Nanobody substitutions against the mRNA interferase RelE/StbE

The target was the mRNA interferase RelE/StbE from Hyphomicrobiales, possibly a single domain of it.

Target sequence: MKTVTYTSAALADLAKHRNRAAKIMDKVERYAADGLGNVKQLTGSPAKRLRVGDFRVIFEETATTITVSRIAPRGGIYD

Starting nanobody, numbered sequentially along the chain: QVQLQESGGGLVQAGGSLRLSCAASGNISRIRAVGWYRQAPGKEREFVAAISALSFTFYADSVKGRFTISRDNAKNTVYLQMNSLKPEDTAVYYCASADFDYWGQGTQVTVSS

Backbone model:
């Protein structure tokens, strides 16, 4: 299972959407464990996005880690 | 099928404490992310706190510093420790699984002044 870390920006984004925090965290952790989820690599970036309902989770991934950098509603630049 | 059972509610005076439990049962082997919510009569259900399977936590501003969410994986149970209770905390408290949209039946918390 990969180690999950949230940047201070990602924690602030989660705090804006507390009602969905449990679902967002669960989907990130399942991806870290099993590699399952709706993931795309962002164009021109090492970052990837995971779709969670109406939200996109922006992260970078190594062989052992996942670092979440932003969490944003759909329809933004991370679609 | 996952079943969630809340317990630990009751009547307490303002300033007091209660500990709520959310236990998973049925054919589930482990609780994952869980949220606590509450609903007072005539009001909409509101978020209280959440904990992930890896124990990341989030709180509503109204309870931050007074409530603590935790988990015991050996017991497949999530707890909500509620300190410094106020009459405004009076509500039915529900736990819900993040993935399956399951709700418990609720446990009544009544805080008297």
């Amino acid at each position: 299972m990969k180690t999950v870390t949230y940047t201070s920006a990602a924690l602030a984004d989660l705090a804006k959407h507390r009602n969905r925090a449990a679902k967002i965290m669960d989907k990130v952790e399942r991806y870290a464990a099993d590699g399952l989820g709706n993931v795309k690599q962002l164009t021109g970036s090492p970052a990837k996005r995971l779709r969670v309902g109406d939200f996109r989770v922006i992260f970078e991934e190594t062989a052992t880690t996942i670092t979440v950098s932003r969490i944003a509603p759909r329809g933004g630049i991370y679609d | 099928q996952v079943q969630l059972q809340e317990s630990g509610g009751g009547l307490v005076q303002a300033g007091g404490s209660l500990r709520l439990s959310c236990a998973a049962s049925g054919n589930i082997s482990r609780i994952r992310a869980v949220g606590w919510y509450r609903q007072a009569p005539g009001k909409e259900r509101e978020f209280v706190a959440a904990i992930s399977a890896l124990s990341f936590t989030f709180y509503a501003d109204s309870v931050k510093g007074r409530f603590t969410i935790s988990r015991d994986n050996a017991k497949n149970t999530v707890y909500l420790q509620m300190n410094s209770l106020k009459p405004e905390d009076t509500a039915v408290y529900y736990c819900a699984s993040a993935d399956f949209d399951y709700w418990g039946q609720g446990t009544q918390v009544t805080v008297s002044s």

All structures and binding outcomes described here were computed, and none was measured.

Trial 1. A53G, in the binder's CDR2, was about level with the starting design by the score. Alanine and glycine both hydrogen-bonded to target E29 through the backbone, so the methyl group was probably dispensable. Binder F56 picked up a contact with target V4, without evident benefit. The starting design remained the best design so far.

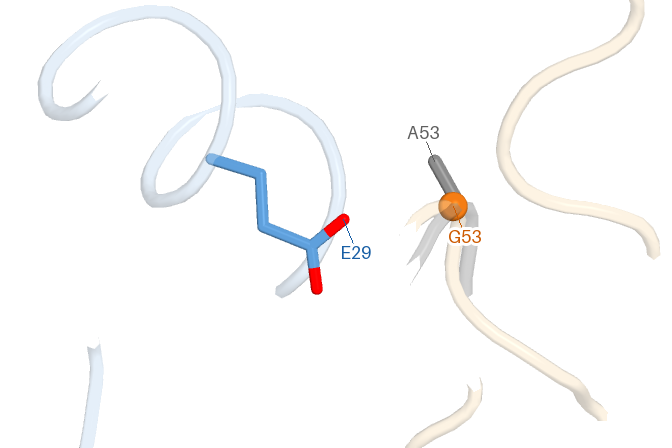
A53G beside target E29, with the old side chain in gray, the new one in orange and target residues in blue. Each close-up shows one of several predicted models, with close polar atoms joined by dashes; some don't hold up in repeat predictions, and the text doesn't count them.

Trial 2. With L54F, one step along CDR2, the nanobody was predicted to bind better. Leucine had rested against target M1 and E29, with a backbone hydrogen bond to E29. Phenylalanine kept all of this and also reached V4, on a strand of the target. The broader ring probably covered more of this partly nonpolar patch. L54F was carried forward.

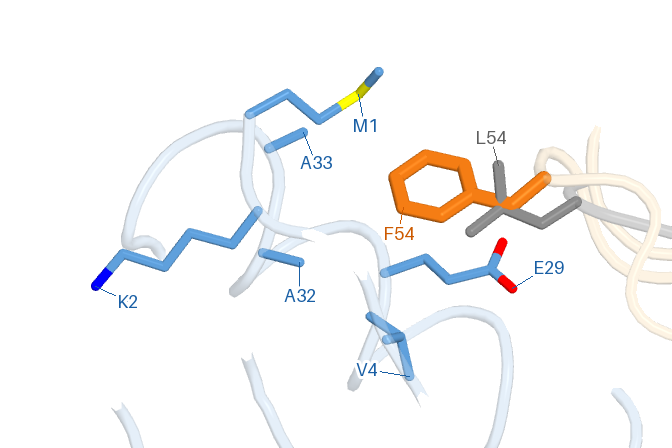
L54F with target M1, V4 and E29.

Trial 3. F56W + F58W was far inferior by the score. In the best design so far, these CDR2 phenylalanines lay against the target, F56 on Y6 and F58 on L14, A15 and A21. With two tryptophans, the binder could not be placed reliably. The larger rings may have crowded the interface, though neither could be blamed individually. Both were discarded.

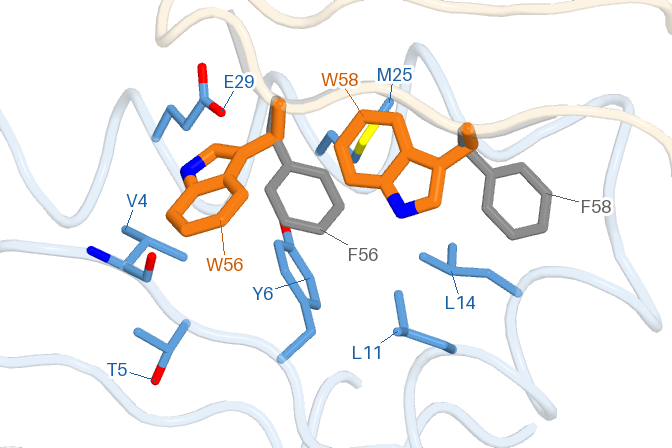
F56W + F58W laid onto the earlier design's pose, near target Y6, L11, L14 and M25.

Trial 4. A53Y made no appreciable difference to predicted binding and was not kept. Tyrosine retained the backbone hydrogen bond to target E29 and added no contact through its ring. Since glycine had done about as well, this position seemed to contribute through its main chain, with little regard for side-chain size.

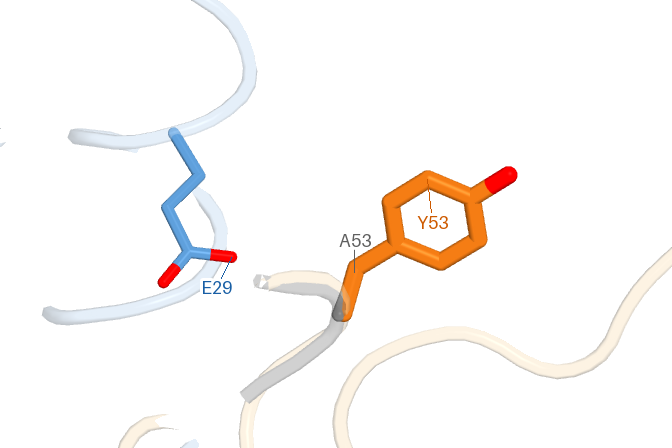
A53Y beside target E29.

Trial 5. The CDR2 pair A50S + F54N was predicted to bind far worse. Binder A50 had sat against target A22, while F54 covered target M1, V4 and E29. The variant had no dependable binding position from which to read new contacts. Making two nonpolar side chains polar plausibly weakened the packing, but their effects could not be separated. The pair was dropped.

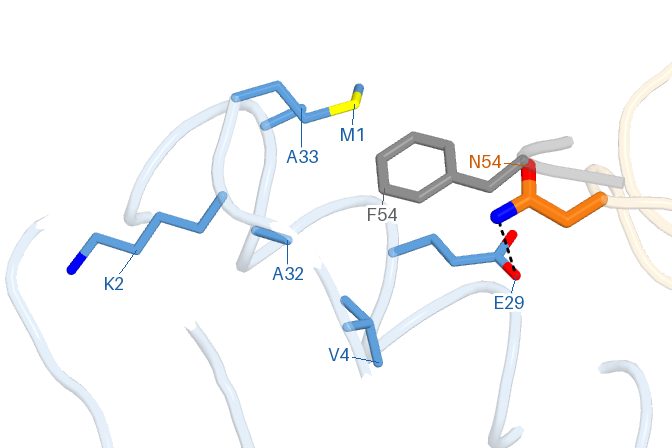
F54N with target M1, V4 and E29.

Trial 6. S52R + F56Y, also in CDR2, proved far inferior by the score. The binder's small S52 had touched target M25 and hydrogen-bonded to E29, and its F56 had met target Y6. An arginine could in principle pair with a glutamate, but here no credible complex emerged. Arginine's length or tyrosine's added hydroxyl might have been responsible, and neither was retained.

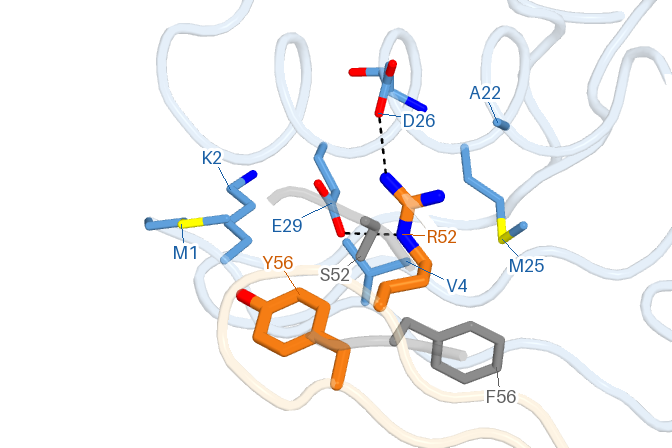
S52R + F56Y with target V4, M25, D26 and E29.

Trial 7. On its own, A50L led to far worse predicted binding and was rejected. The binder's alanine had met A22, on a target helix, and with leucine the placement became uncertain. Two alanines in contact let their backbones approach closely, so there was probably no room for a larger side chain, even a hydrophobic one.

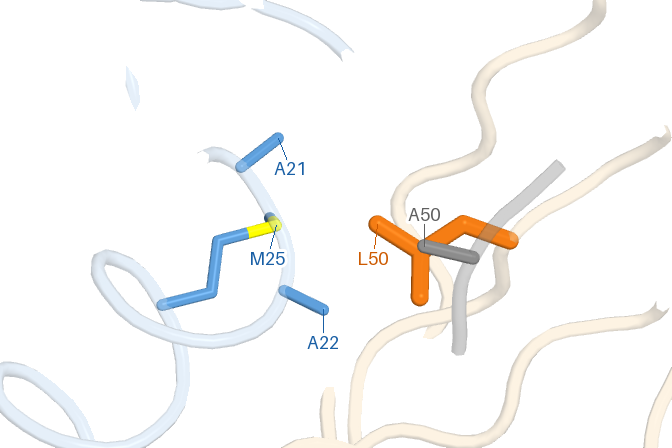
A50L facing target A21, A22 and M25.

Trial 8. By the score, the CDR1 substitution A33S was far inferior. Serine touched target A22 and D26 just as alanine had. Binder R32 even lost its closeness to the like-charged target R30, which would ordinarily be welcome. The contacts did not explain the result, although burying a hydroxyl without a partner could have been costly. Alanine stayed.

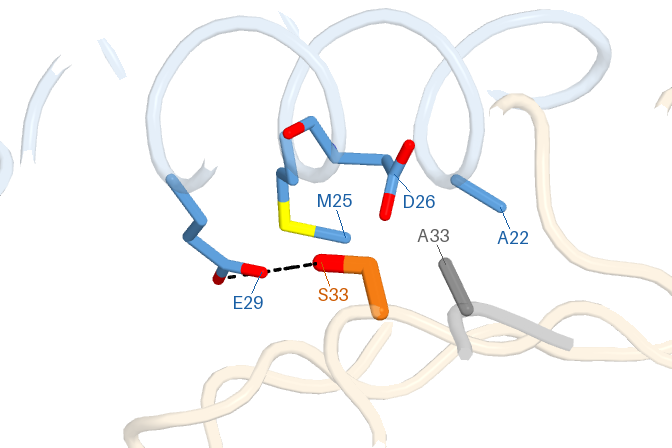
A33S with target A22, M25, D26 and E29.

Trial 9. F58D was predicted to bind far worse than the best design so far. The phenylalanine had covered target L14, A15 and A21, all nonpolar helix residues, whereas the aspartate variant could not be positioned with confidence. A carboxylate pressed onto that patch would give up water for little return, and target R18 nearby evidently did not compensate. F58D was set aside.

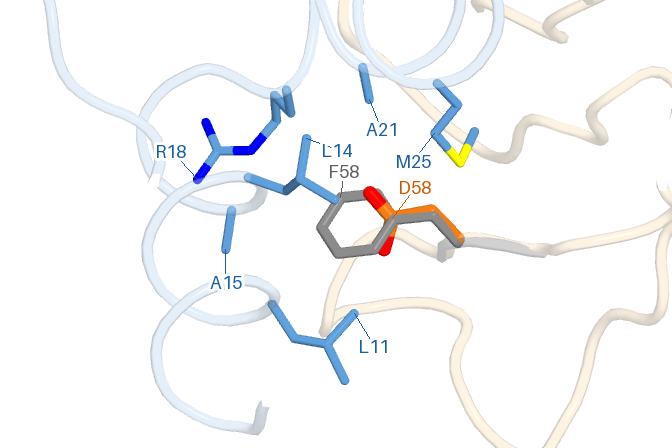
F58D laid onto the earlier design's pose, near target L14, A15, R18 and A21.

Trial 10. The score put S52N far below the best design so far, and it was not adopted. Serine had fitted against target M25 while hydrogen-bonding to E29, but asparagine left the binding arrangement unresolved. Asparagine can also donate hydrogen bonds, so size or geometry was the likelier problem. The earlier result with the pair containing S52R was consistent with a tight site.

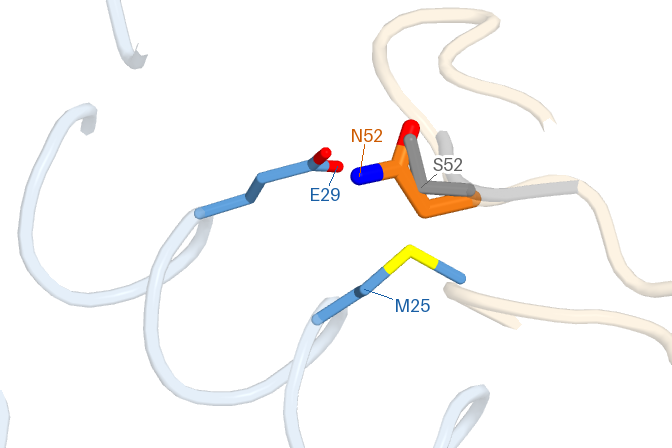
S52N laid onto the earlier design's pose, beside target M25 and E29.

Trial 11. F58V was superior by the score. Like phenylalanine, valine touched target L14 and A21, and it gave up A15 while gaining R18 and M25. A compact, branched side chain may have settled more closely against the helices. Taken with F58D, this suggested that the site called for nonpolar character but did not need a ring. F58V joined L54F in the best design so far.

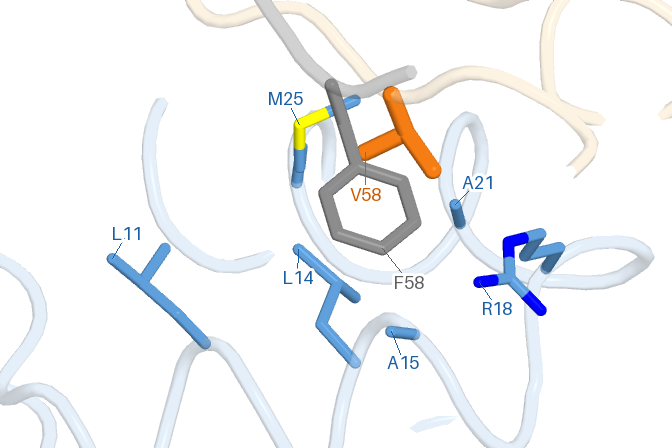
F58V with target L14, A15, R18, A21 and M25.

Trial 12. Predicted binding was far worse for R32K + G35N, both in CDR1. Binder R32 had formed a salt bridge with target D26 while lying against the like-charged target R30, and binder G35 had only grazed target A22. The variant yielded no trustworthy complex. Lysine preserved the charge, so its different shape or asparagine's bulk in place of glycine may have mattered. Neither was kept.

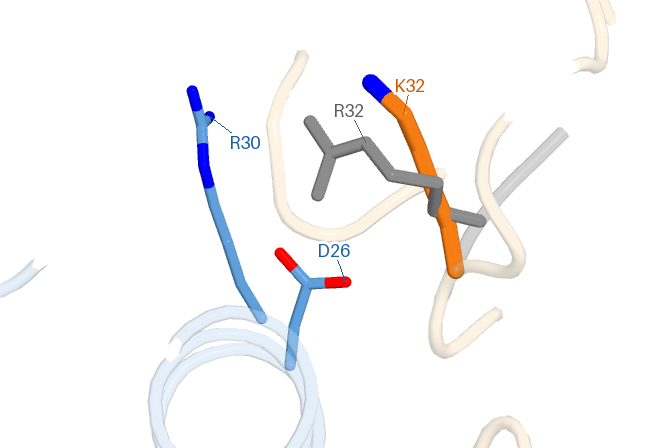
R32K with target D26 and R30.

Trial 13. R30S, in the binder's CDR1, left the score essentially unchanged. Neither arginine nor serine made a persistent contact with the target. The position apparently lay outside the interface, where even removing a charge mattered little. The best design so far kept its arginine.

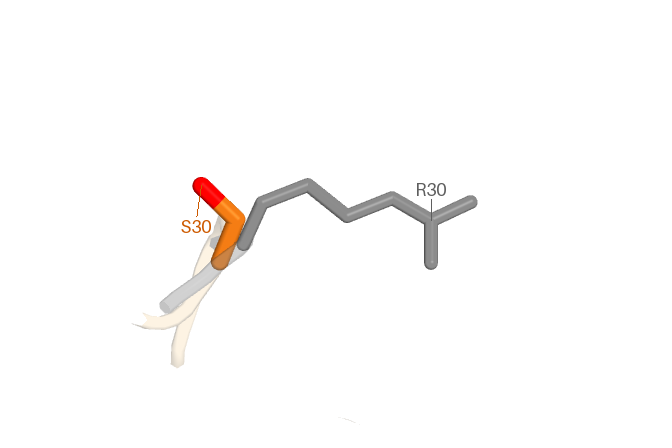
R30S on the binder, with no target residue close enough to be drawn.

Trial 14. In CDR3, A98L + F100H was predicted to bind far worse. Binder A98 had touched target A22 and D26, and F100 had just brushed target N19. The variant sat on the target differently, with L98 against L14, A15 and R18, and H100 in a backbone hydrogen bond with R18. Leucine may have been too large for the original arrangement, though histidine could also have driven the shift. The pair was discarded.

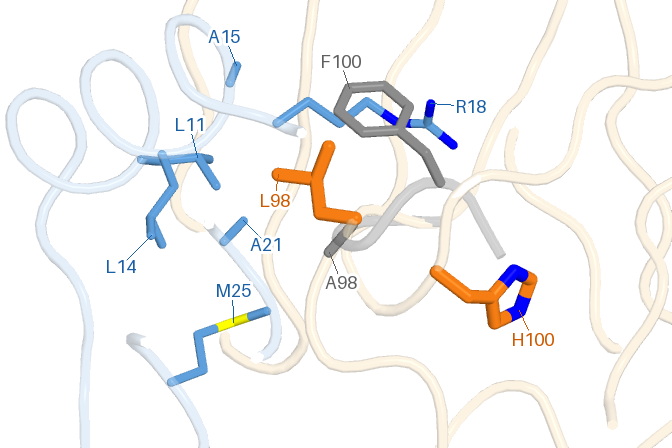
A98L + F100H, with the old binder laid onto the new pose, near target L14, A15 and R18.

Trial 15. R32Q + F54W came out far inferior by the score and was dropped. Glutamine removed the charge behind binder R32's salt bridge with target D26, and tryptophan enlarged the ring that had fitted against target M1, V4 and E29. Either could have unsettled the interface, but the modelled complex was too uncertain to show what replaced those contacts.

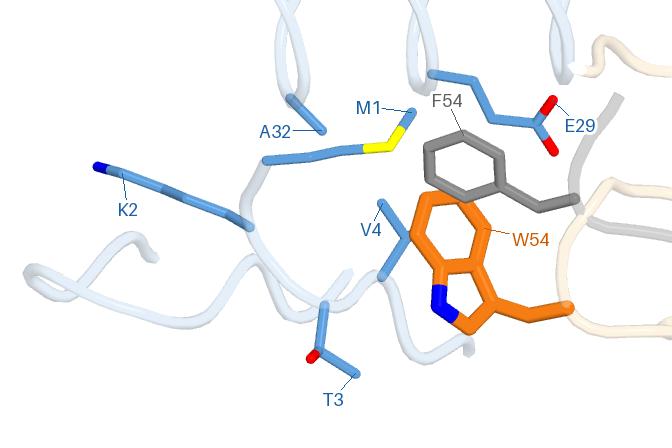
F54W with target M1, T3, V4 and E29.

Trial 16. With A53P, the nanobody was predicted to bind far worse. Alanine's backbone hydrogen bond to target E29 had survived both glycine and tyrosine, but proline gave no reliable placement. Proline lacks the backbone NH that could donate such a bond, and it also restricts loop shape. Either would explain why an otherwise tolerant position rejected it. A53 was retained.

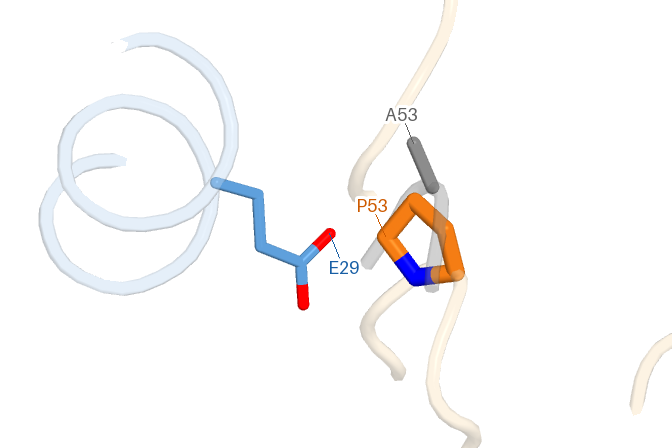
A53P beside target E29.

Trial 17. F54R was far inferior to the best design so far by the score. Arginine kept the contacts with target M1 and E29 and the backbone hydrogen bond to E29. It added a hydrogen bond to the backbone of target K2, and binder A98 gained a contact with target K23. However, the contact with target V4, which phenylalanine had brought, was lost. The polar gain apparently could not replace nonpolar packing, so F54 stayed.

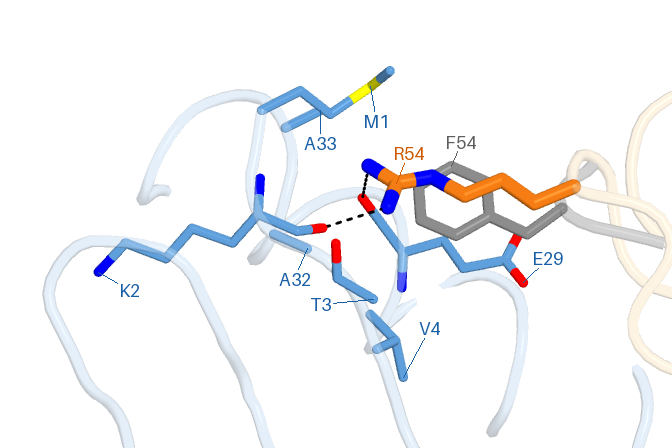
F54R with target M1, K2, V4 and E29.

Trial 18. Far worse binding was predicted for S52W + V58F, and neither was carried forward. Binder S52 had met target M25 and E29, while V58 had met target L14, R18, A21 and M25. No convincing complex formed. Phenylalanine at 58 had allowed a defined interface in earlier designs, so tryptophan in the apparently tight site at 52 was the likelier main cause, though it was not tested alone.

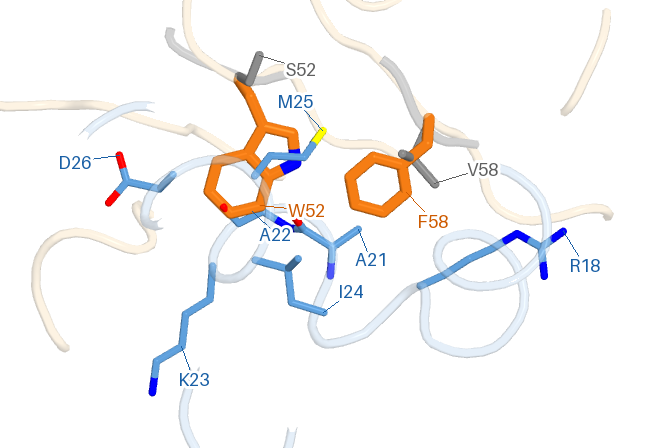
S52W + V58F laid onto the earlier design's pose, near target R18, A21, A22 and M25.

Trial 19. R32Y + A98G was predicted to bind better and was kept. Tyrosine gave up arginine's salt bridge with target D26 but removed its like-charge encounter with target R30. It lay across target M1, D26, E29, R30 and A33, with a backbone hydrogen bond to D26. Glycine exchanged alanine's contacts with target A22 and D26 for a backbone-to-backbone hydrogen bond with K23. Elsewhere, binder A33 gained target M25 and a backbone hydrogen bond to D26, and F54 reached target T3. Binder F54 lost its backbone bond to target E29, F56 lost target V4, and V58 lost target M25. A broad ring and a closer backbone approach may both have helped, but neither substitution was tested separately.

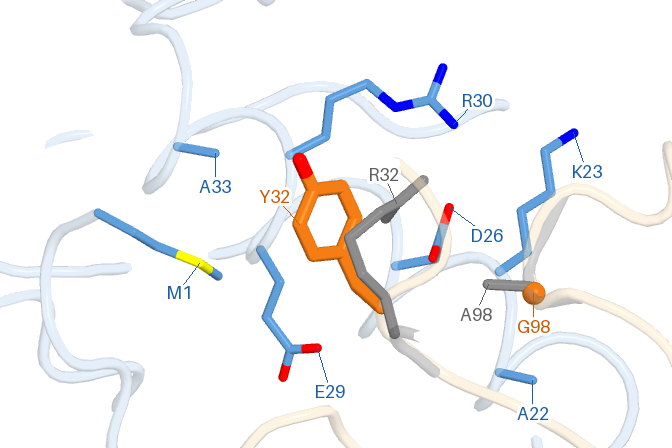
R32Y + A98G, with the old binder laid onto the new pose, near target M1, K23, D26, E29, R30 and A33.

The best design overall carried R32Y + L54F + F58V + A98G. It was far superior to the starting design by the score, and its interface was modelled with confidence.

Final sequence: QVQLQESGGGLVQAGGSLRLSCAASGNISRIYAVGWYRQAPGKEREFVAAISAFSFTVYADSVKGRFTISRDNAKNTVYLQMNSLKPEDTAVYYCASGDFDYWGQGTQVTVSS

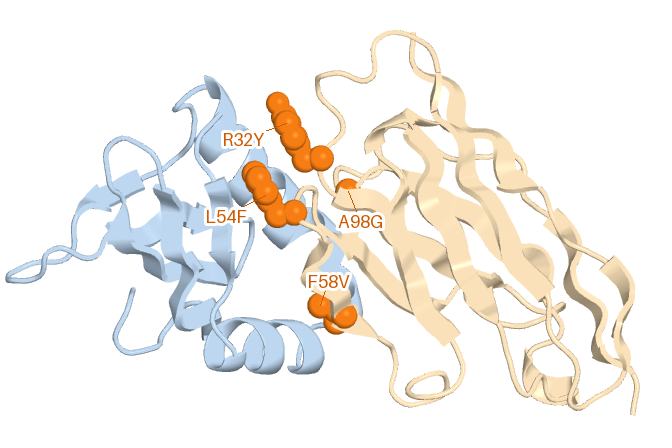
The whole final complex, with the target in pale blue, the binder in pale orange and the side chains that differ from the start as orange spheres.

For this target, the predictions favored small binder residues against the helical stretch from target A22 to E29. Alanine suited binder positions 33 and 50, and serine suited 52. Glycine at 98, introduced together with Y32, bonded to the backbone of target K23. Binder position 53 accepted very different side chains as long as its backbone could bond to target E29.

Around these, the predictions favored aromatic and nonpolar cover. Binder Y32 spread along the helix from target D26 to A33, F54 covered target M1, T3, V4 and E29, and F56 lay on target T5, Y6 and L11. A compact valine at 58 suited target L14, A15 and A21. In the final model, framework residues F47 and D61 met target R18, the latter through a salt bridge. Binder D99 paired with target R30 while remaining near the like-charged D26. None of those three binder positions was varied.

The predictions argued against enlarging binder position 50 or 52, adding a hydroxyl at 33, placing proline at 53, and putting arginine at 54 or aspartate at 58. Every variant that introduced tryptophan also fared poorly, though each carried two substitutions. Overall, they favored close fit, nonpolar packing and backbone hydrogen bonds over added bulk or charge.